Reshaping a minibinder against a cyclic nucleotide-binding domain

The target is a cyclic nucleotide-binding domain-containing protein from Bacteriovoracales.

Target sequence: MVTSIEEQIIDKLLRRGERITYSATSNLFYEGQIPVVAYLILSGNVHLTKNKKIKSTIGPGSLIGVKELMKNDAVEFSAVIMPETEVCFLSRSDIFDIMEERSDLSEHINQLLTA

Starting binder: NKKIKELIKKVVKYAEKALKQLSGDLDPRVRDSFTSLLELVASYVDDDDDDDDDFILEQIYDYAAKILKALDKGDKEKAKAELKIMLLFVEARQ

Modelled complex:
Amino acid sequence: MVTSIEEQIIDKLLRRGERITYSATSNLFYEGQIPVVAYLILSGNVHLTKNKKIKSTIGPGSLIGVKELMKNDAVEFSAVIMPETEVCFLSRSDIFDIMEERSDLSEHINQLLTA
Amino acid sequence: NKKIKELIKKVVKYAEKALKQLSGDLDPRVRDSFTSLLELVASYVDDDDDDDDDFILEQIYDYAAKILKALDKGDKEKAKAELKIMLLFVEARQ
């Protein structure tokens, strides 16, 4: 459910995604949901929860739900965004655009976002 | 089921209208569009359909609530962002 993103790829995600800042707690994903976007964490924290219990805390540089988004799989955890947290969301189309870029990193990006 | 698919088509229509109303200057009628959407969703909640339909309805409700909260704060850009995500969600279920 969580994919760590290398700095050289973060910039590509930021150019295509759209930023949202959350001032209060909110749900980005519900446990069992098939995601329609992935979220890159830019600042702050997201909690992954199951049965209302926090299983992990995810910080900046992680992309949440990208593999499930691309495979049409359900997420195992709810993703609860913490106050004063900024994310960048990306649709499946945004991810395809990044993977179709002709660059030295194209195959690595494809494996990173879909494997 | 077939009833939820009819609802989803209507929700897409209301969401597309609301997105136009958020383009450019803030149209004060955008809140009425979301009120109509929530009333429409509520009209389907009393069916004795399965729990999967309830899960979908709850998610639509949650998106709409986030959008209205952003509008209450005058944050048009956040409202647009959340509306785009909601539209992706409902379009995937057509």

Nothing here is measured: every structure and outcome is a prediction.

The first step is F55R/K78L, and the predicted change in binding is an increase. Leu78, on the binder's fourth helix, lies against the target's Ile20 and Tyr22 as lysine did, but brings no charge to that greasy strand surface. On the third helix, Arg55 gives up phenylalanine's contacts with the target's Tyr30, Gly32 and Gln33, and the binder's hydrogen bonds to Gln33 disappear. That makes leucine the likelier source of the gain. Both mutations carry forward as the current lead.

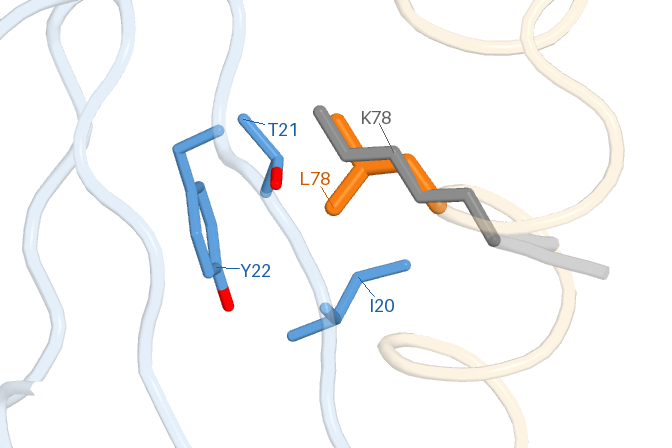
K78L beside the target's Ile20, Thr21 and Tyr22, with the old side chain gray, the new one orange and target residues blue. Throughout, dashed lines are the polar contacts of just the one model drawn; the discussion ignores those that don't recur across predictions.

What L88F/F89N does, basically, is reduce predicted binding. Both fourth-helix positions still touch the target's Val36, and Phe88 also reaches Val37 and Ser91, but the binder's Glu82 loses the target's Tyr22. Polar asparagine may be a poor partner for valine, or the new ring may shift the helix.

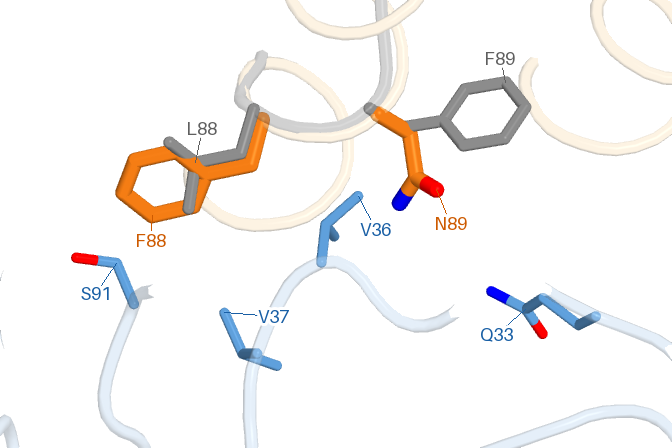
L88F/F89N near the target's Val36, Val37 and Ser91.

In silico, the L78M/A81Q variant's affinity falls far below the current lead's. Met78 keeps leucine's partners. Gln81 keeps alanine's, the target's Ile20 and Phe89, and adds hydrogen bonds to Glu18 and the Arg19 backbone. Yet the binder's Glu82 and Ile85 lose packing against the target's Tyr22 and Val37, so the longer side chain at 81 may be propping the helix away.

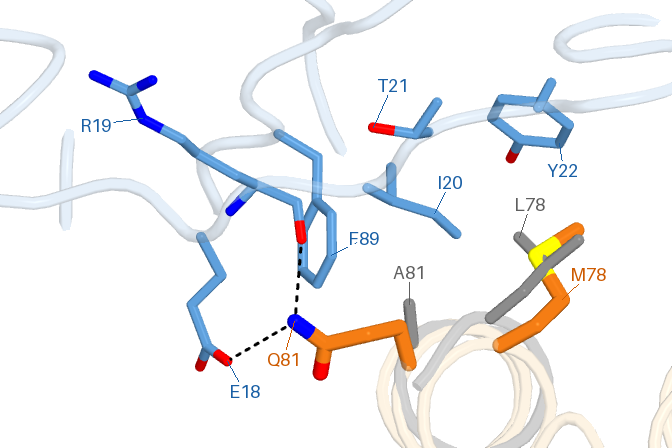
L78M/A81Q with the target's Glu18, Arg19, Ile20, Tyr22 and Phe89.

D62E/K84F probably impairs binding severely, as the prediction no longer places the binder with confidence. In the current lead, Asp62 rests against the target's Tyr30 and hydrogen-bonds to it, while Lys84 forms a salt bridge with the target's Glu18. Glutamate changes the reach of the first contact, and phenylalanine cannot make the second.

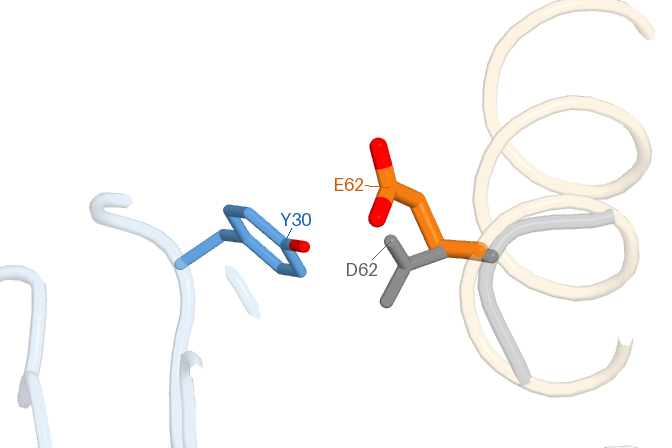
D62E by the target's Tyr30, with the variant laid onto the earlier design's pose.

K84Q/L88M comes out as highly unfavorable for predicted binding, again without a reliable pose. Glutamine has no charge to pair with the target's Glu18, and methionine is a floppier cover for Val36 than leucine. Two different replacements of Lys84 now coincide with large losses, which suggests the salt bridge matters, though neither comes alone.

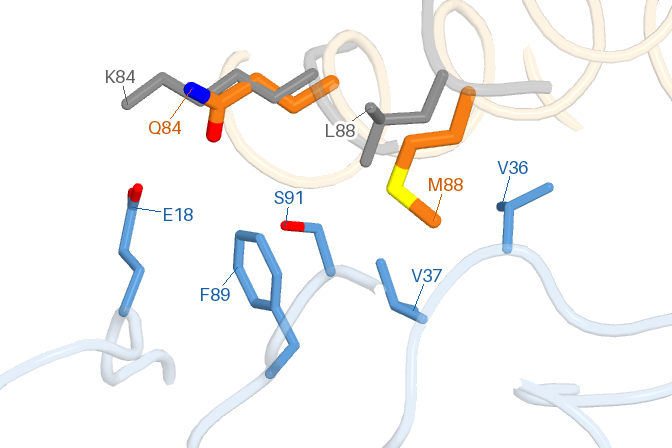
K84Q/L88M near the target's Glu18 and Val36, with the variant overlaid on the earlier pose.

It would seem that L78I/L88A leaves predicted affinity much lower. Ile78 still meets the target's Ile20 and Tyr22, but little Ala88 only grazes Val36. The binder's Tyr63 regains a hydrogen bond to the target's Gln33, while Asp62 loses its bond to Tyr30. Thinner hydrophobic cover is a plausible cause, as is isoleucine's less helix-friendly branching.

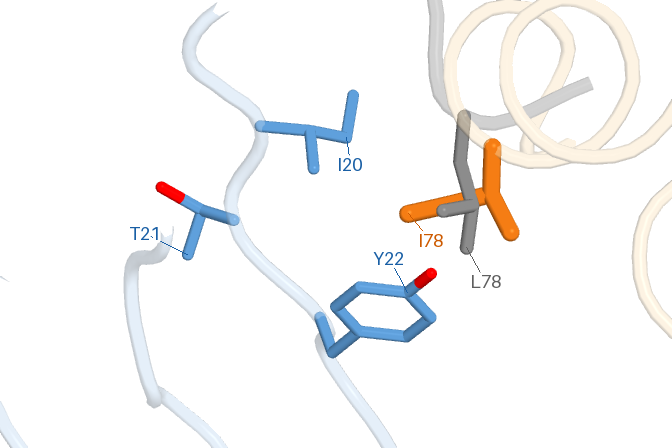
L78I against the target's Ile20, Thr21 and Tyr22.

For Q59H/I85Q, the computed change in binding is a large decrease, and the binder's placement becomes uncertain. In the current lead, Gln59 only brushes the target's Tyr30 and Gln33, whereas Ile85 nestles among Val37, Tyr39 and Phe89. Putting a polar amide into that hydrophobic cluster looks like the costlier mutation.

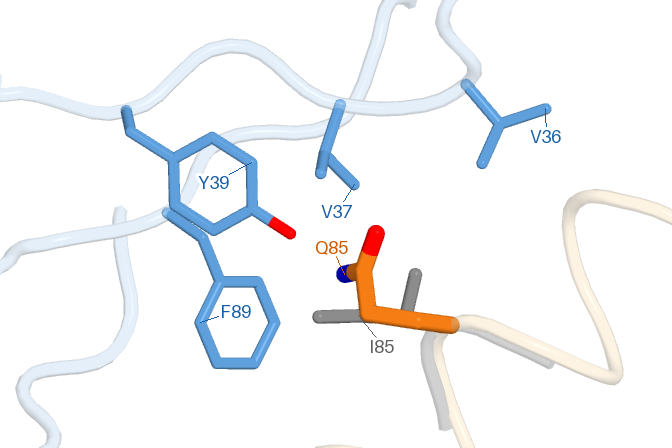
I85Q among the target's Val37, Tyr39 and Phe89, with the variant overlaid on the earlier pose.

What R55N/Q59I does is leave predicted binding about as it was. Asn55, like arginine, finds no lasting partner, and Ile59 only skims the target's Gln33. The binder's Phe89 picks up Gln33 while its Glu82 lets go of the target's Tyr22. The current lead stays.

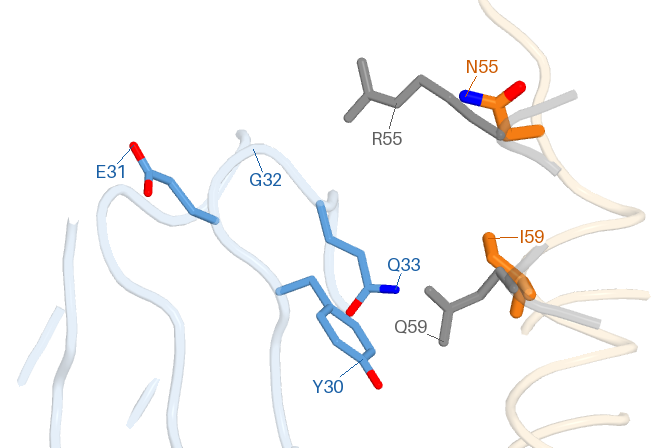
R55N/Q59I facing the target's loop from Tyr30 to Gln33.

With R55L/Q59I, affinity in silico improves over the current lead. Leu55 settles onto the target's Gly32, and Ile59 now sits against Tyr30 and Gln33. The binder's Lys66 gains a hydrogen bond to the target's Ser26, though Glu82 loses its bond to Tyr22. This variant differs from the previous one only at 55, so leucine earns credit over asparagine, perhaps because glycine leaves exposed backbone for a nonpolar side chain to cover. Both mutations join K78L in the current lead.

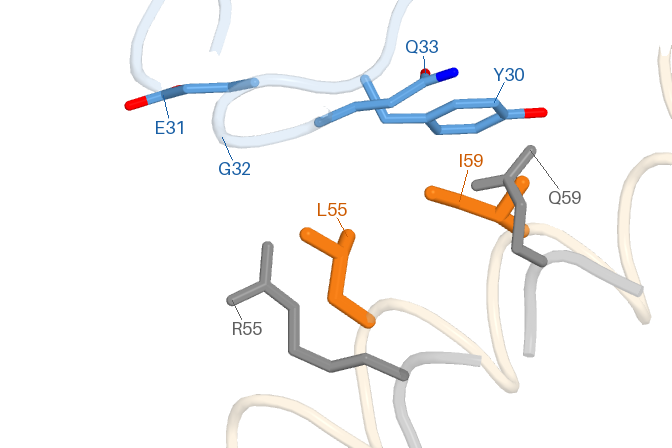
R55L/Q59I alongside the target's Tyr30, Gly32 and Gln33.

K66S/A81M is predicted to impair binding badly. Ser66 keeps the hydrogen bond to the target's Ser26 but drops lysine's bond to the Asn27 backbone. Met81 still touches the target's Ile20 and Phe89, while the binder's Leu55 slips off Gly32. As with glutamine earlier, a long side chain at 81 may crowd a spot suited to alanine.

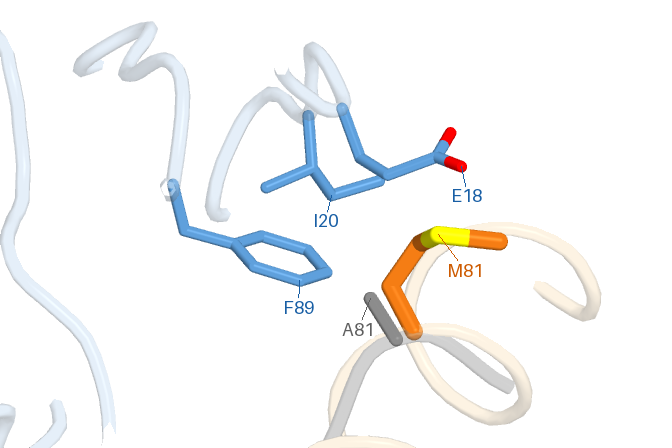
A81M next to the target's Glu18, Ile20 and Phe89.

V41A/E82H is strongly unfavorable in the model. His82 hydrogen-bonds to the target's Tyr22, which glutamate was leaning on, and the binder's Leu55 loses Gly32. These contacts hardly explain so large a drop. Position 41, on the second helix, has no steady contact with the target, so shrinking it may instead loosen the binder's own fold.

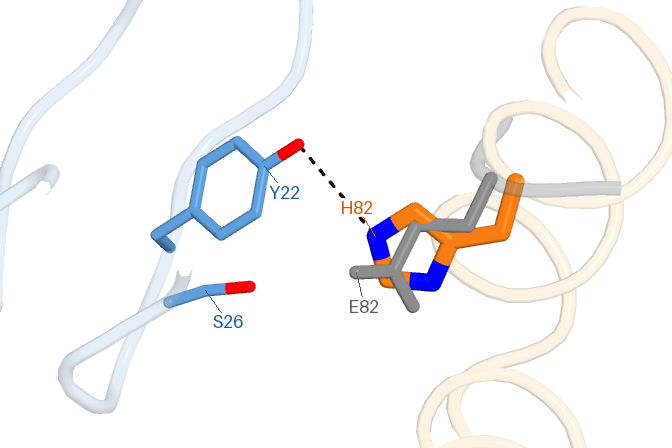
E82H with the target's Tyr22 and Ser26.

A65T/L78E would seem to leave computed affinity far lower, with no trustworthy pose. Glutamate puts a charge where leucine covered the target's Ile20 and Tyr22. Ala65 makes no regular contact with the target, though a branched threonine could disturb the third helix.

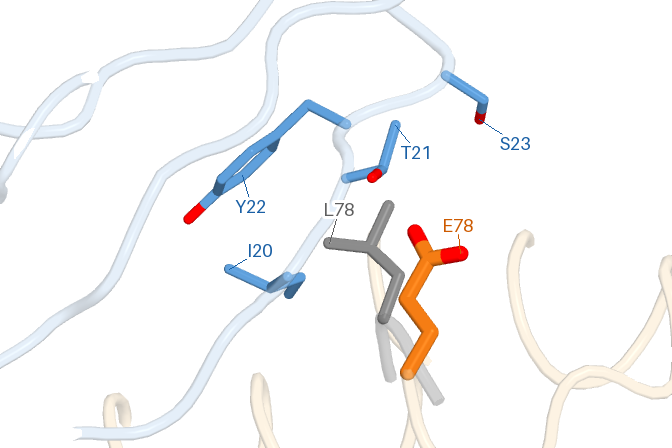
L78E near the target's Ile20, Thr21, Tyr22 and Ser23.

For K2R/L78E, the predicted change is also a steep decrease. The binder adopts a different pose in which Glu78 has no stable partner on the target. Position 2, on the first helix, stays out of the interface with either residue. Since that swap is mild and L78E is common to both steps, the acid is the likely culprit.

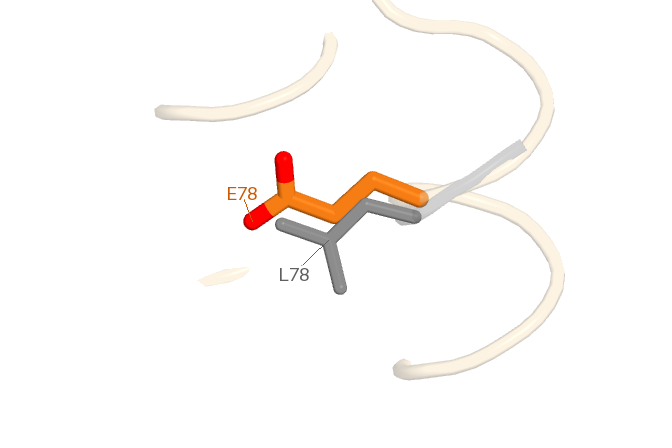
L78E with the old binder laid onto the new pose, where no target residue is close enough to draw.

What L55N/I59H does, in the model, is reduce binding. His59 keeps contact with the target's Tyr30 and Gln33, but Asn55 leaves Gly32, echoing the earlier comparison with leucine. The binder's Lys66 and Asp75 also lose hydrogen bonds to the target's Ser26 and Ser23, although Glu82 regains one to Tyr22.

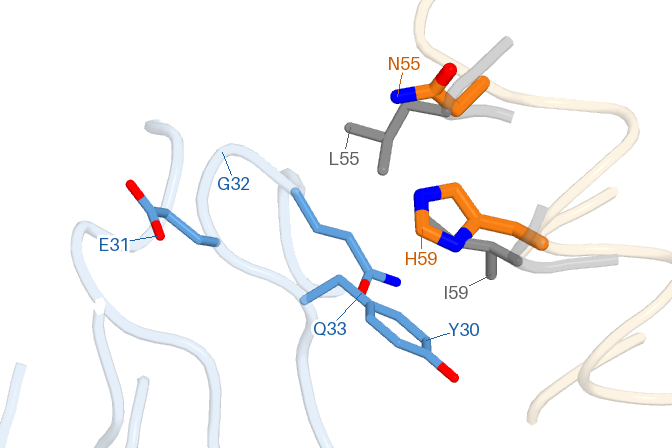
L55N/I59H by the target's Tyr30, Gly32 and Gln33.

The L55Y/L78V variant's computed affinity declines relative to the current lead. Tyr55 lies against the target's Gln33 instead of Gly32, and the binder's Ile59 loses both of its partners. Val78 still touches the target's Ile20 and Tyr22, though with a smaller side chain. A few contacts appear elsewhere, but apparently do not make up the difference.

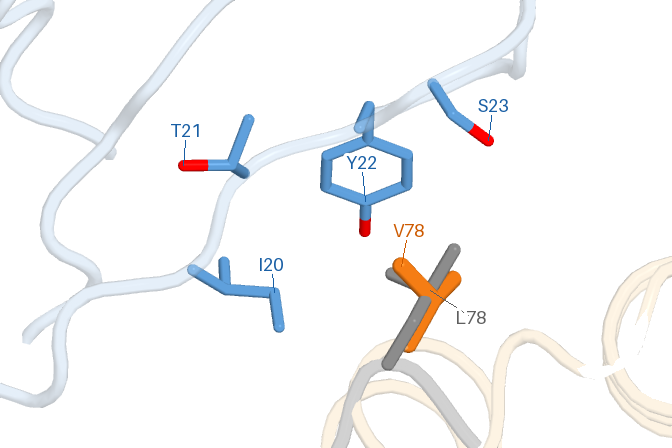
L78V beside the target's Ile20, Thr21, Tyr22 and Ser23.

D62E/Y63L probably weakens binding, according to the prediction. Glu62 stays against the target's Tyr30 but loses the hydrogen bond, perhaps because it is one carbon too long. Leu63 gives up tyrosine's light touch on the target's Asn27, Leu28, Tyr30 and Tyr39. The binder's Leu55 and Asp75 also part from the target's Gly32 and Ser23.

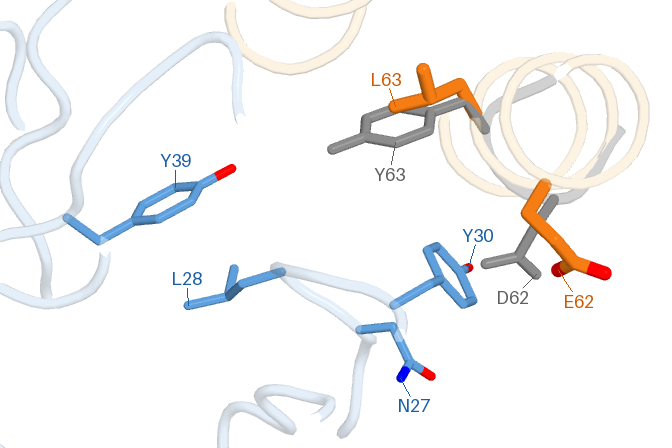
D62E/Y63L with the target's Asn27, Leu28, Tyr30 and Tyr39.

L55F/K73S has essentially no effect on predicted binding. The restored Phe55 spreads across the target's Tyr30, Gly32 and Gln33, while Ser73 loses lysine's faint contact with Ser23 and Ala24. Either both mutations are tolerated or they cancel, and the current lead stays.

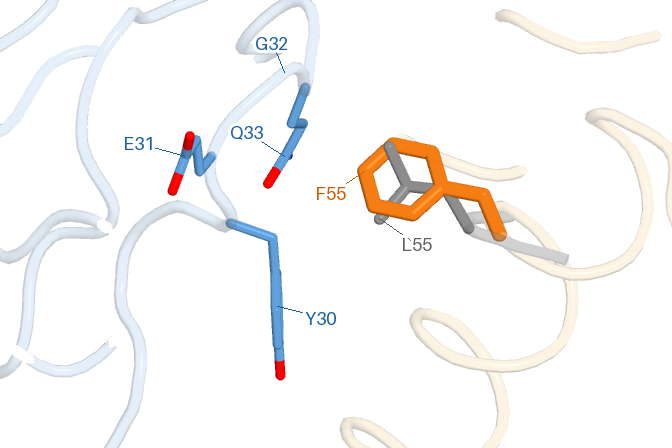
L55F over the target's Tyr30, Gly32 and Gln33.

It would seem that I85M/L88Y leaves predicted affinity much lower, and no dependable pose emerges. Ile85 had fitted among the target's Val37, Tyr39 and Phe89, with Leu88 against Val36. Flexible methionine and bulky tyrosine may not match that surface, suggesting that shape matters here as well as hydrophobicity.

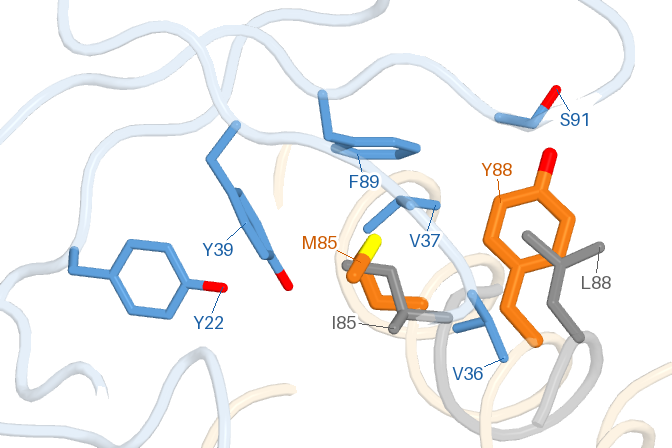
I85M/L88Y near the target's Val36, Val37, Tyr39 and Phe89.

The best design overall is F55L/Q59I/K78L, from steps one and nine. It has a confidently modelled interface and is predicted to bind far better than the starting binder.

Final binder: NKKIKELIKKVVKYAEKALKQLSGDLDPRVRDSFTSLLELVASYVDDDDDDDDDLILEIIYDYAAKILKALDKGDKELAKAELKIMLLFVEARQ

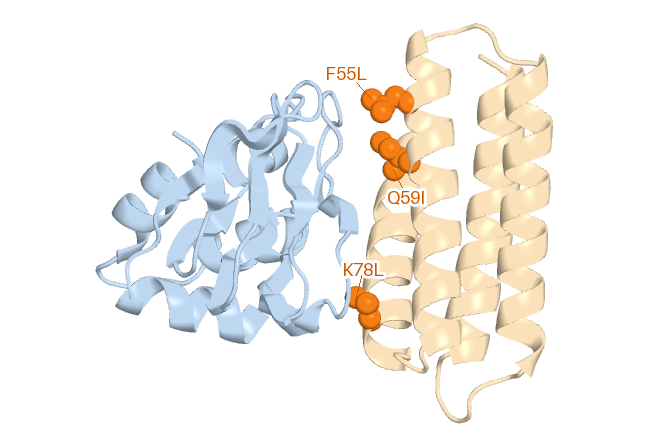
The final complex, with the target pale blue, the binder pale orange and side chains that differ from the start as orange spheres.

Bearing in mind that mutations came in pairs, the predictions favor a closely fitted, largely nonpolar face on the binder's fourth helix. That means Leu78 on the target's Ile20 and Tyr22, a small Ala81 against Ile20 and Phe89, and Ile85 among Val37, Tyr39 and Phe89. The binder's Leu88 and Phe89 cover the target's Val36, while Glu82 rests on Tyr22 and a positive Lys84 pairs with Glu18.

On the third helix, the predictions favor leucine or possibly phenylalanine at 55 and isoleucine at 59, against the target's loop from Tyr30 to Gln33. The binder's Asp62 and Lys66 supply hydrogen bonds to the target's Tyr30, Ser26 and Asn27 backbone. They argue against an acid at binder position 78, long side chains at 81, losing the charge at 84, a polar residue at 85, and much smaller or bulkier residues at 88. Extra hydrogen bonds do not appear to compensate for disturbed packing.